# Minibinder designs against a glyoxylase I family protein

The target was a glyoxylase I family protein from Alphaproteobacteria, possibly a single domain of it.

Target sequence: MADHDRPLFIEADHVSWTVPDLDAAVRFYTEVFGATELFRMGPLDAADIPRGDDGRDWMASHVNVPGARLTLAMLKLTPNLNFQLVQYDKPDDRRTELPRNCDRGGHHLGLRVDDVDKAARYLAAHGCTVMETIVIDAGPLAGHKNLYVLDPFGHQLEIVD

Starting binder sequence: EEDRRDPPFDVSVEGDKLYIEINGKRYVFDYKDNPKKQRAFPIFLKNLPRFFMRFDDFPENFERLRELLEALQDDDEDFADYLDDFFREFFDDD

Predicted complex (target, then binder):
Amino acid sequence: MADHDRPLFIEADHVSWTVPDLDAAVRFYTEVFGATELFRMGPLDAADIPRGDDGRDWMASHVNVPGARLTLAMLKLTPNLNFQLVQYDKPDDRRTELPRNCDRGGHHLGLRVDDVDKAARYLAAHGCTVMETIVIDAGPLAGHKNLYVLDPFGHQLEIVD
Amino acid sequence: EEDRRDPPFDVSVEGDKLYIEINGKRYVFDYKDNPKKQRAFPIFLKNLPRFFMRFDDFPENFERLRELLEALQDDDEDFADYLDDFFREFFDDD
């Protein structure tokens, strides 16, 4: 019997980052990256949202964070990628340290650009921490460049060509 | 008075009120003053994120939602049923 149960996974819809200050983050990505804010939702507080038919806290049931209070914005970051930014104001026990690239949960978003050196200078001038550019010497990617970047909130990007 | 661009949609909840803003026009649905509207709240929460993600593809549906919200602003007993039908038709039409 062929396996007919797998759903069709069509395309990447968005990535989501939790940020400390939604307005500042939206401003940064719209002004520096040219992103377009599509919509905003919130504040949404679990205490203000009716419980579902299962009697559970709505935030527990839908985002696995009981008692959460959050506001989110969805941005169009590139023509093919939406980018969600979320600010939580509850619960009070939220971690404030971001994972490093070597830590579990540490991840980065890769963005292709036309000119890595120009992007490095531009991002450094606009509040990002820009690492040293890597130039690939050999193999199928010879001549290509990449670099890692921290946005002003400590989130990690990789810029590639 | 912000430097950032305003979003075309803004949805929030405070107490028993649902706030929806579409292209600068604001709608308020007060569940405390109309308990029958309470059933609409989970319908909005379930459907609005998906709906907003698709508005760039279907600008006339933007106006249909705005017109529906205008018609329902004035305390319609069938509010939740109309809203549920709207989203069902929208997502069924693909």
């Amino acid at each position: 019997m062929a396996d007919h149960d797998r759903p069709l996974f069509i395309e990447a819809d968005h990535v989501s980052w939790t940020v400390p200050d939604l307005d500042a983050a939206v401003r940064f990505y719209t002004e520096v990256f040219g992103a377009t804010e599509l919509f905003r939702m919130g504040p949404l507080d679990a205490a203000d949202i009716p419980r579902g038919d299962d009697g559970r806290d709505w935030m527990a049931s839908h985002v696995n964070v009981p008692g959460a209070r959050l506001t989110l914005a969805m941005l169009k970051l590139t023509p093919n990628l939406n980018f969600q930014l979320v600010q939580y104001d509850k619960p009070d026990d939220r971690r404030t340290e971001l994972p490093r690239n070597c830590d579990r949960g540490g991840h980065h978003l890769g963005l292709r650009v036309d000119d890595v050196d120009k992007a490095a200078r531009y991002l450094a001038a606009h509040g990002c921490t820009v690492m040293e550019t890597i130039v690939i010497d050999a193999g199928p990617l010879a001549g290509h460049k990449n670099l890692y970047v921290l946005d002003p909130f400590g989130h990690q990007l990789e810029i590639v060509d | 008075e912000e430097d950032r661009r305003d979003p075309p949609f803004d949805v929030s909840v405070e107490g028993d009120k649902l706030y929806i803003e579409i292209n600068g026009k604001r709608y308020v649905f007060d569940y405390k003053d109309n308990p029958k509207k309470q059933r609409a709240f989970p319908i909005f929460l379930k459907n609005l994120p998906r709906f907003f993600m698709r508005f760039d593809d279907f600008p006339e549906n933007f106006e249909r939602l705005r017109e529906l919200l205008e018609a329902l602003q004035d305390d319609d007993e069938d509010f939740a049923d109309y809203l549920d039908d709207f989203f069902r038709e929208f997502f069924d039409d693909d």

Every structure and every judgment of binding here came from computation, not from experiment.

## Val11 to Tyr and Ser12 to Lys

The first design changed binder Val11 to Tyr and Ser12 to Lys. It was a predicted loss against the reference, meaning the best design so far, which here was the starting binder.

Both residues lay in the binder's first strand. Val11 had formed backbone hydrogen bonds with target Arg40 and Gly42 and rested against Met41, while Ser12 lay against Gly42. The mutant could not be placed reliably on the target. Larger side chains may have crowded this close backbone pairing, though neither mutation was tested alone.

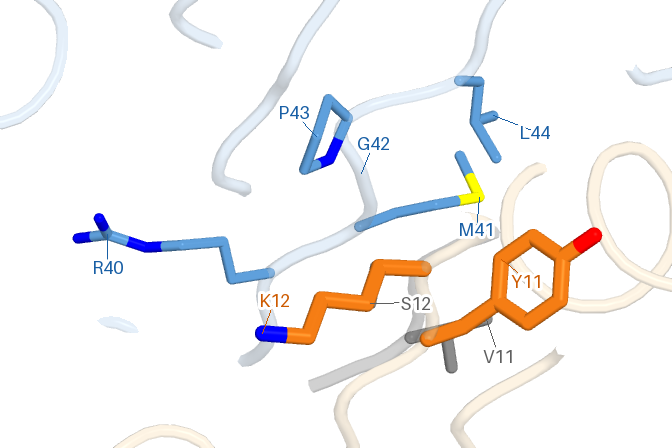
Val11 to Tyr and Ser12 to Lys beside target Arg40 through Leu44, with old side chains gray, new ones orange and target residues blue. Here and below, any dashes link polar atoms that lie close in one sampled model; the discussion ignores those that don't recur across predictions.

## Phe41 to Leu and Pro42 to Leu

With Phe41 and Pro42 in the binder's first helix both changed to Leu, computed binding went up.

Phe41 had leaned on target Ile49 and Pro50, and Leu41 kept only Pro50. Pro42 had lacked a consistent partner, whereas Leu42 grazed target Ile49 through Gly52 and Trp58. Elsewhere, binder Tyr31 gained a hydrogen bond to the backbone of target Asp48, and binder Gln38 met Pro50. The pair may have let the helix settle better against this target loop. The design became the reference.

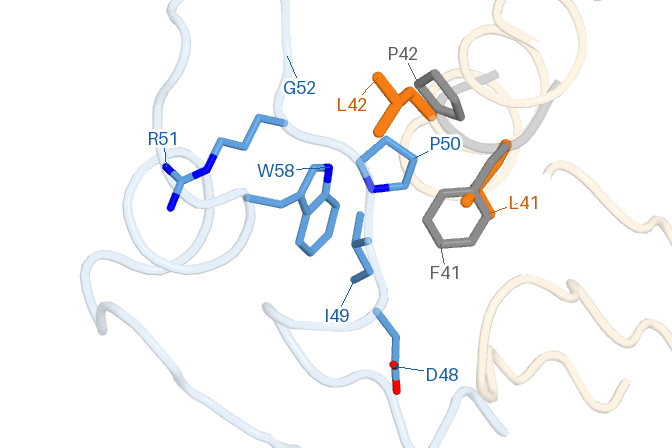
Phe41 to Leu and Pro42 to Leu near target Asp48 through Gly52 and Trp58.

## Val13 to Asp, Tyr31 to Leu and Met53 to Arg

Mutating binder Val13 to Asp, Tyr31 to Leu and Met53 to Arg left computed binding about level.

Asp13 lost the backbone hydrogen bond that Val13 had made with target Pro43, along with its packing against Leu44 and Asp48. Leu31, in a loop, only brushed target Asp48, giving up the tyrosine's hydrogen bond and its contact with Pro50. In the first helix, Arg53 traded target Phe39 and Met74 for a salt bridge with target Asp13. The binder also sat differently, so the tie did not show that the original arrangement tolerated these mutations. The reference was unchanged.

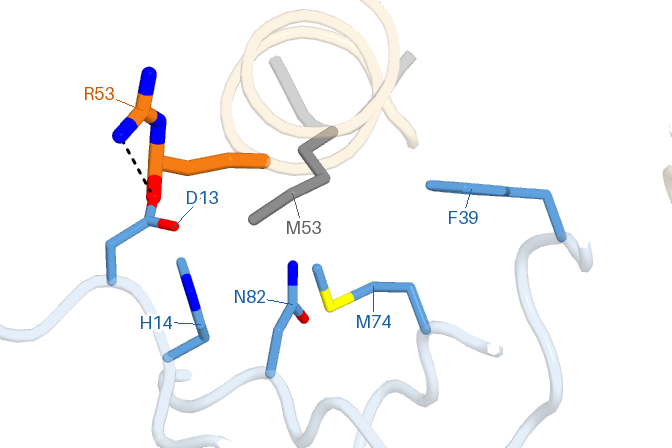
Met53 to Arg near target Asp13, His14, Phe39, Met74 and Asn82.

## Asp10 to Glu

The design with Asp10 changed to Glu, in the binder's first strand, was predicted to bind better.

Both side chains made only glancing contact with target Arg40. The longer glutamate might have brought its negative charge nearer the arginine, but the contacts did not explain the gain. Glu10 was carried forward.

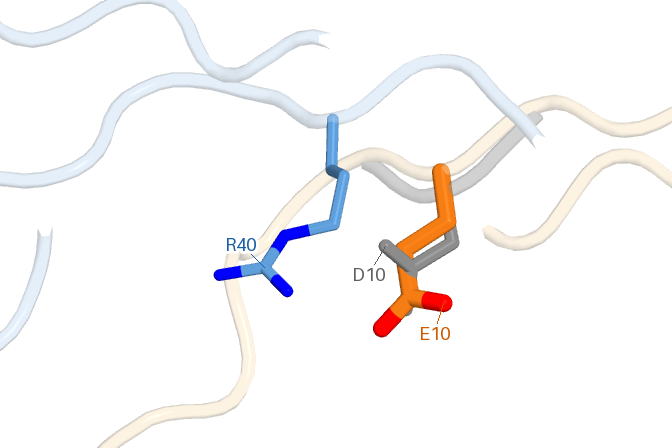
Asp10 to Glu beside target Arg40.

## Glu10 to Ala and Val13 to Arg

Changing binder Glu10 to Ala and Val13 to Arg brought a large predicted loss.

Ala10 still skimmed target Arg40. Arg13 formed a salt bridge with target Asp48, but lost the backbone bond to Pro43 and the packing on Leu44, and came close to the like charge of target Arg69. Binder Ser12 and Tyr31 also lost their packing on target Gly42 and Pro50, respectively. The salt bridge apparently could not pay for a loosened strand, although removing the charge at position 10 may have contributed. Neither mutation was kept.

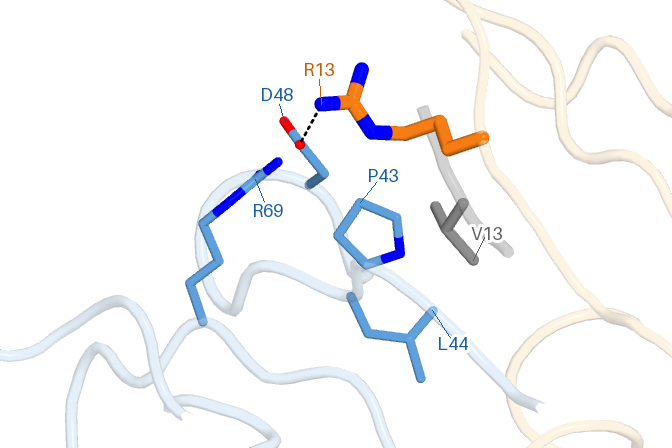
Val13 to Arg among target Pro43, Leu44, Asp48 and Arg69.

## Phe9 to Lys and Met53 to Leu

Together, binder Phe9 to Lys and Met53 to Leu were predicted to be helpful.

In the first strand, Lys9 kept the phenylalanine's packing on target Phe39 and its backbone bond to Arg40, and added a backbone bond to Leu38. Leu53 stayed against target Met74 and Asn82 but no longer reached Phe39. Longer strand pairing or a more compact hydrophobic residue at 53 could each have accounted for the gain. Both mutations entered the reference.

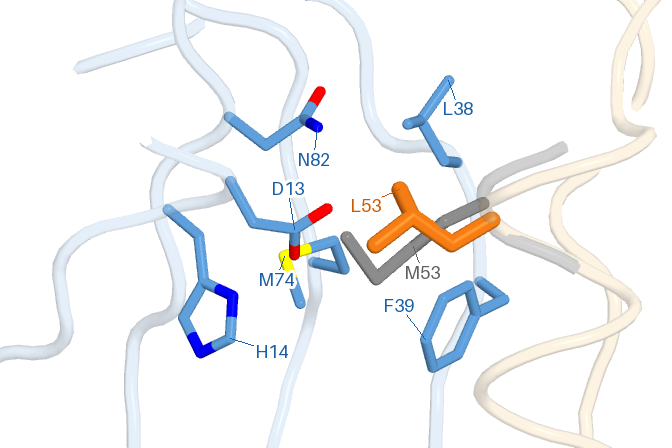
Met53 to Leu near target Asp13, His14, Leu38, Phe39, Met74 and Asn82.

## Glu14 to Lys, Leu41 to Val and Phe62 to Ile

A design carrying binder Glu14 to Lys, Leu41 to Val and Phe62 to Ile was superior by the score.

Position 14 in the first strand and position 62 in the second helix had no lasting target contact before or after. Val41 packed against target Pro50 as Leu41 had, and binder Leu42 now did so too. A smaller residue at 41 may have let its neighbor approach the proline ring, though the other mutations could have acted indirectly. This design became the reference.

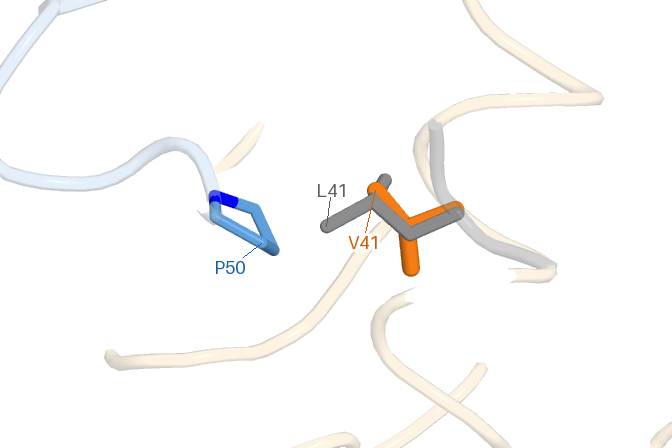
Leu41 to Val beside target Pro50.

## Lys46 to Pro and Phe91 to Leu

Binder Lys46 to Pro and Phe91 to Leu were predicted to be harmless, with no gain.

These positions, in the first and third helices, did not engage the target in either design. Proline often disrupts a helix, but no net cost showed here. The reference stayed as it was.

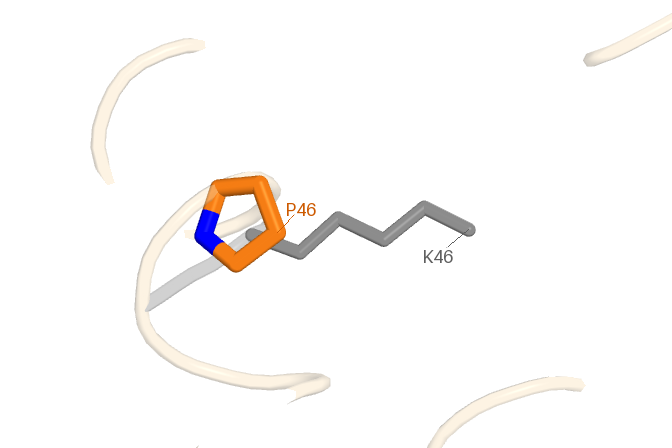
Lys46 to Pro, with no target residue close enough to draw.

## Asn61 to Lys and Asp84 to Glu

Computed binding hardly moved when binder Asn61 became Lys and Asp84 became Glu.

Neither the old nor the new side chains, in the second and third helices, held any contact with the target, so the added positive charge probably had no partner. The mutations were not retained.

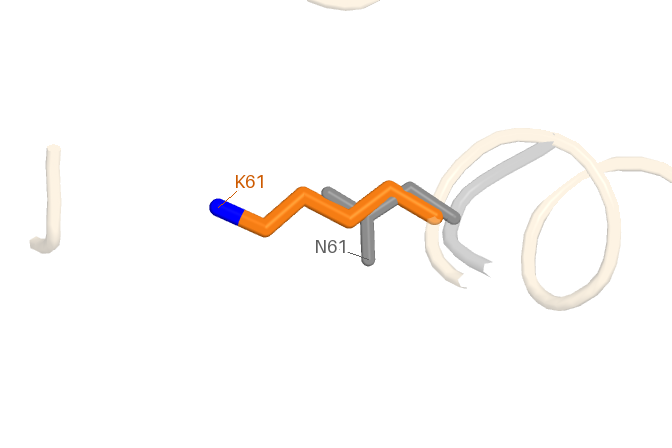
Asn61 to Lys, with no target residue within drawing range.

## Phe58 to Asp

The design with binder Phe58 mutated to Asp was about equal to the reference by the score.

This loop position stayed off the interface with either residue, which probably explained why so drastic a chemical change mattered so little. Phe58 remained in the reference.

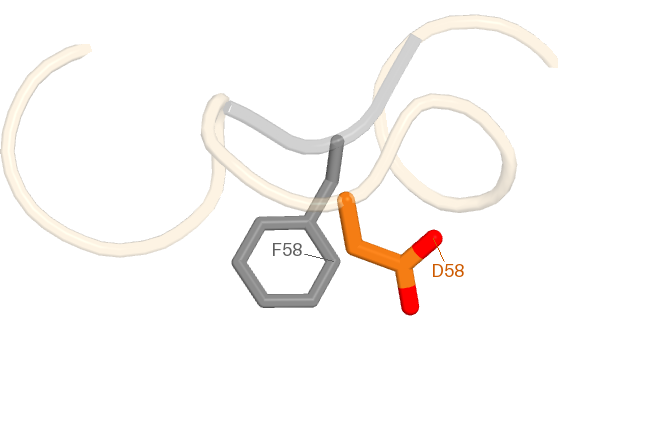
Phe58 to Asp, with no target residue near enough to show.

## Phe52 to Lys

When Phe52 in the binder's first helix was mutated to Lys, computed binding went down sharply.

Phe52 had packed against target Phe39, and the lysine mutant had no dependable placement on the target. The likely cause was the exchange of an aromatic ring for a charge at a hydrophobic patch, though the binder's own packing may also have suffered. As the only mutation, it singled out position 52 as important. Phe52 was kept.

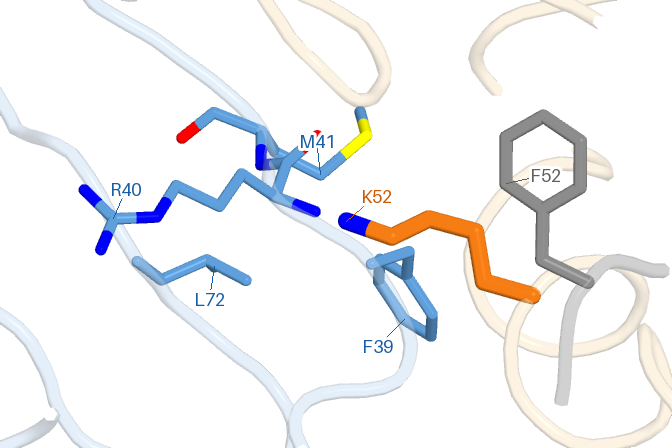
Phe52 to Lys, overlaid on the reference pose, near target Phe39, Arg40, Met41 and Leu72.

## Leu45 to Asn and Leu53 to Phe

Binder Leu45 to Asn with Leu53 to Phe was predicted to bind far worse.

From the first helix, Leu45 had packed against target Ile49 and Trp58, and Leu53 against Met74 and Asn82. No convincing complex emerged for the mutant. Polar asparagine was probably a poor match for the hydrophobic partners of position 45, and phenylalanine may have been too bulky at 53, but their effects could not be separated. The reference kept both leucines.

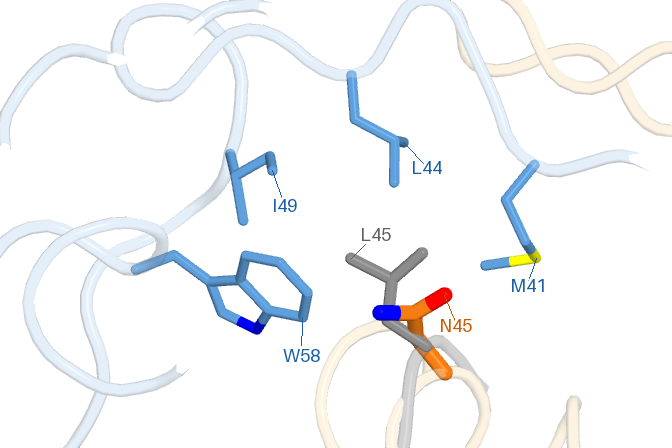
Leu45 to Asn, overlaid on the reference pose, near target Met41, Leu44, Ile49 and Trp58.

## Leu45 to Tyr and Leu53 to Lys

The design combining binder Leu45 to Tyr and Leu53 to Lys was much inferior by the score.

Tyr45 kept target Ile49 but left Trp58 for Met41 and Leu44. Lys53 kept target Met74, exchanged Asn82 for Phe39 and formed a salt bridge with Asp13. Meanwhile, binder Val13 lost its backbone bond to target Pro43 and its packing on Leu44, suggesting that the bulky tyrosine had displaced the end of the strand. The lysine may have shared responsibility. Neither mutation was carried forward.

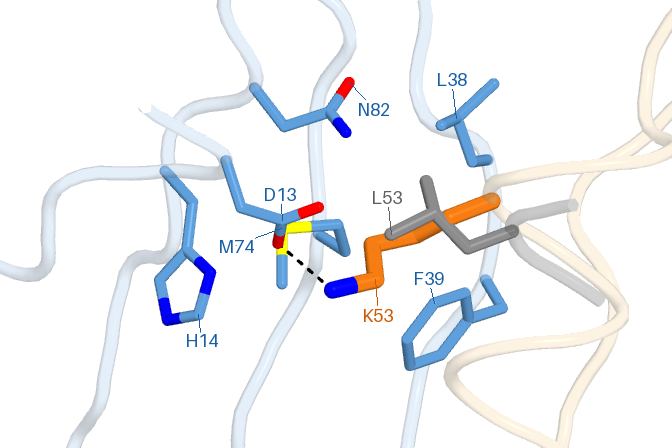
Leu53 to Lys near target Asp13, His14, Leu38, Phe39, Met74 and Asn82.

## Val13 to Ile, Asn34 to Asp and Lys46 to Pro

Binder Val13 to Ile, Asn34 to Asp and Lys46 to Pro gave neither a predicted gain nor a loss.

Ile13, branched and hydrophobic like valine, preserved the backbone bond to target Pro43 and the packing on Leu44 and Asp48. Loop position 34 remained out of contact, while Pro46 just grazed target Trp58. Binder Lys9 and Leu45 picked up packing on target Phe39 and Leu44, respectively, to no evident benefit. The reference stood.

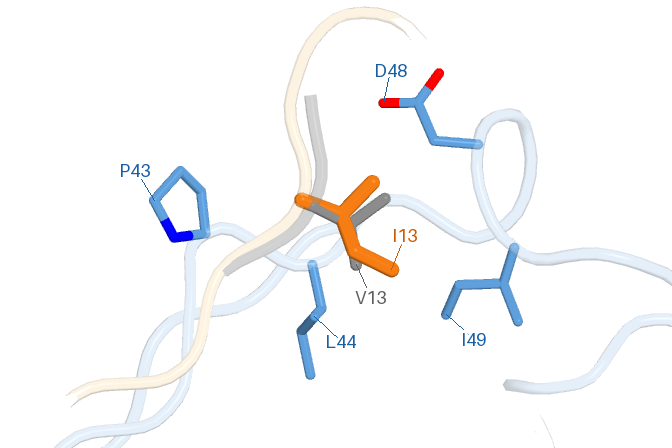
Val13 to Ile among target Pro43, Leu44, Asp48 and Ile49.

## Tyr19 to Lys, Asp56 to Gly and Tyr82 to Ile

With binder Tyr19 changed to Lys, Asp56 to Gly and Tyr82 to Ile, computed binding stayed much the same.

Position 19 in the second strand and position 82 in the third helix had no regular target partner in either form. Gly56, in a loop, lost only the aspartate's faint contact with target Leu38, so there was apparently little to disturb. The mutations were not kept.

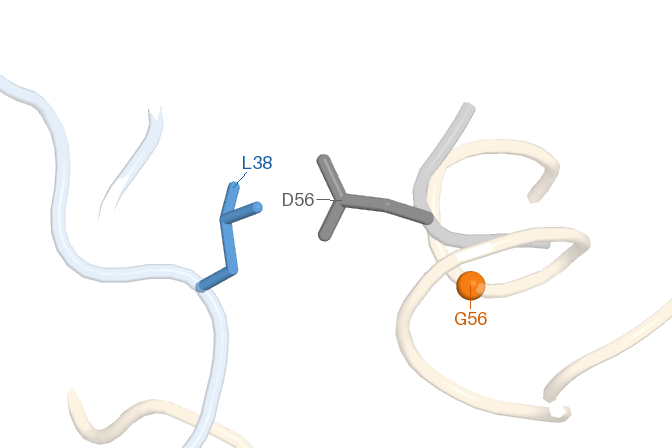
Asp56 to Gly near target Leu38.

## The best design and what the target favored

The best design overall carried Phe9 to Lys, Asp10 to Glu, Glu14 to Lys, Phe41 to Val, Pro42 to Leu, Met53 to Leu and Phe62 to Ile. It was predicted to bind far better than the starting binder, with a confidently modelled interface.

Final binder sequence: EEDRRDPPKEVSVKGDKLYIEINGKRYVFDYKDNPKKQRAVLIFLKNLPRFFLRFDDFPENIERLRELLEALQDDDEDFADYLDDFFREFFDDD

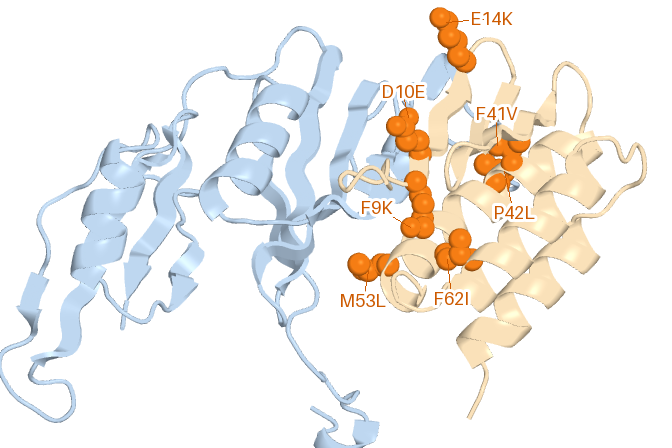
The final complex, with the target pale blue, the binder pale orange and side chains that differ from the start as orange spheres.

The predictions favored a binder strand whose residues 9, 11 and 13 paired through backbone hydrogen bonds with target Arg40, Gly42 and Pro43. Compact side chains suited this stretch, with Val at 11, Ser at 12 and Val or Ile at 13, while position 9 accepted Lys. Glu was preferred to Asp at 10.

They also favored a hydrophobic helix face alongside the strand. Binder Val41 and Leu42 covered target Pro50, supported by Gln38 and by Tyr31, which also hydrogen bonded to the backbone of target Asp48. Binder Leu45 met target Ile49 and Trp58, Pro49 met Phe39 and Met41, Phe52 met Phe39, and Leu53 met Met74 and Asn82.

The predictions argued most directly against replacing binder Phe52 with a charged residue. On evidence from combined mutations, they also disfavored bulky residues at 11 and 12, a charge at 13, and polar or aromatic replacements for Leu45. New salt bridges from 13 or 53 never came with a predicted gain, and designs mutated only away from the interface changed little.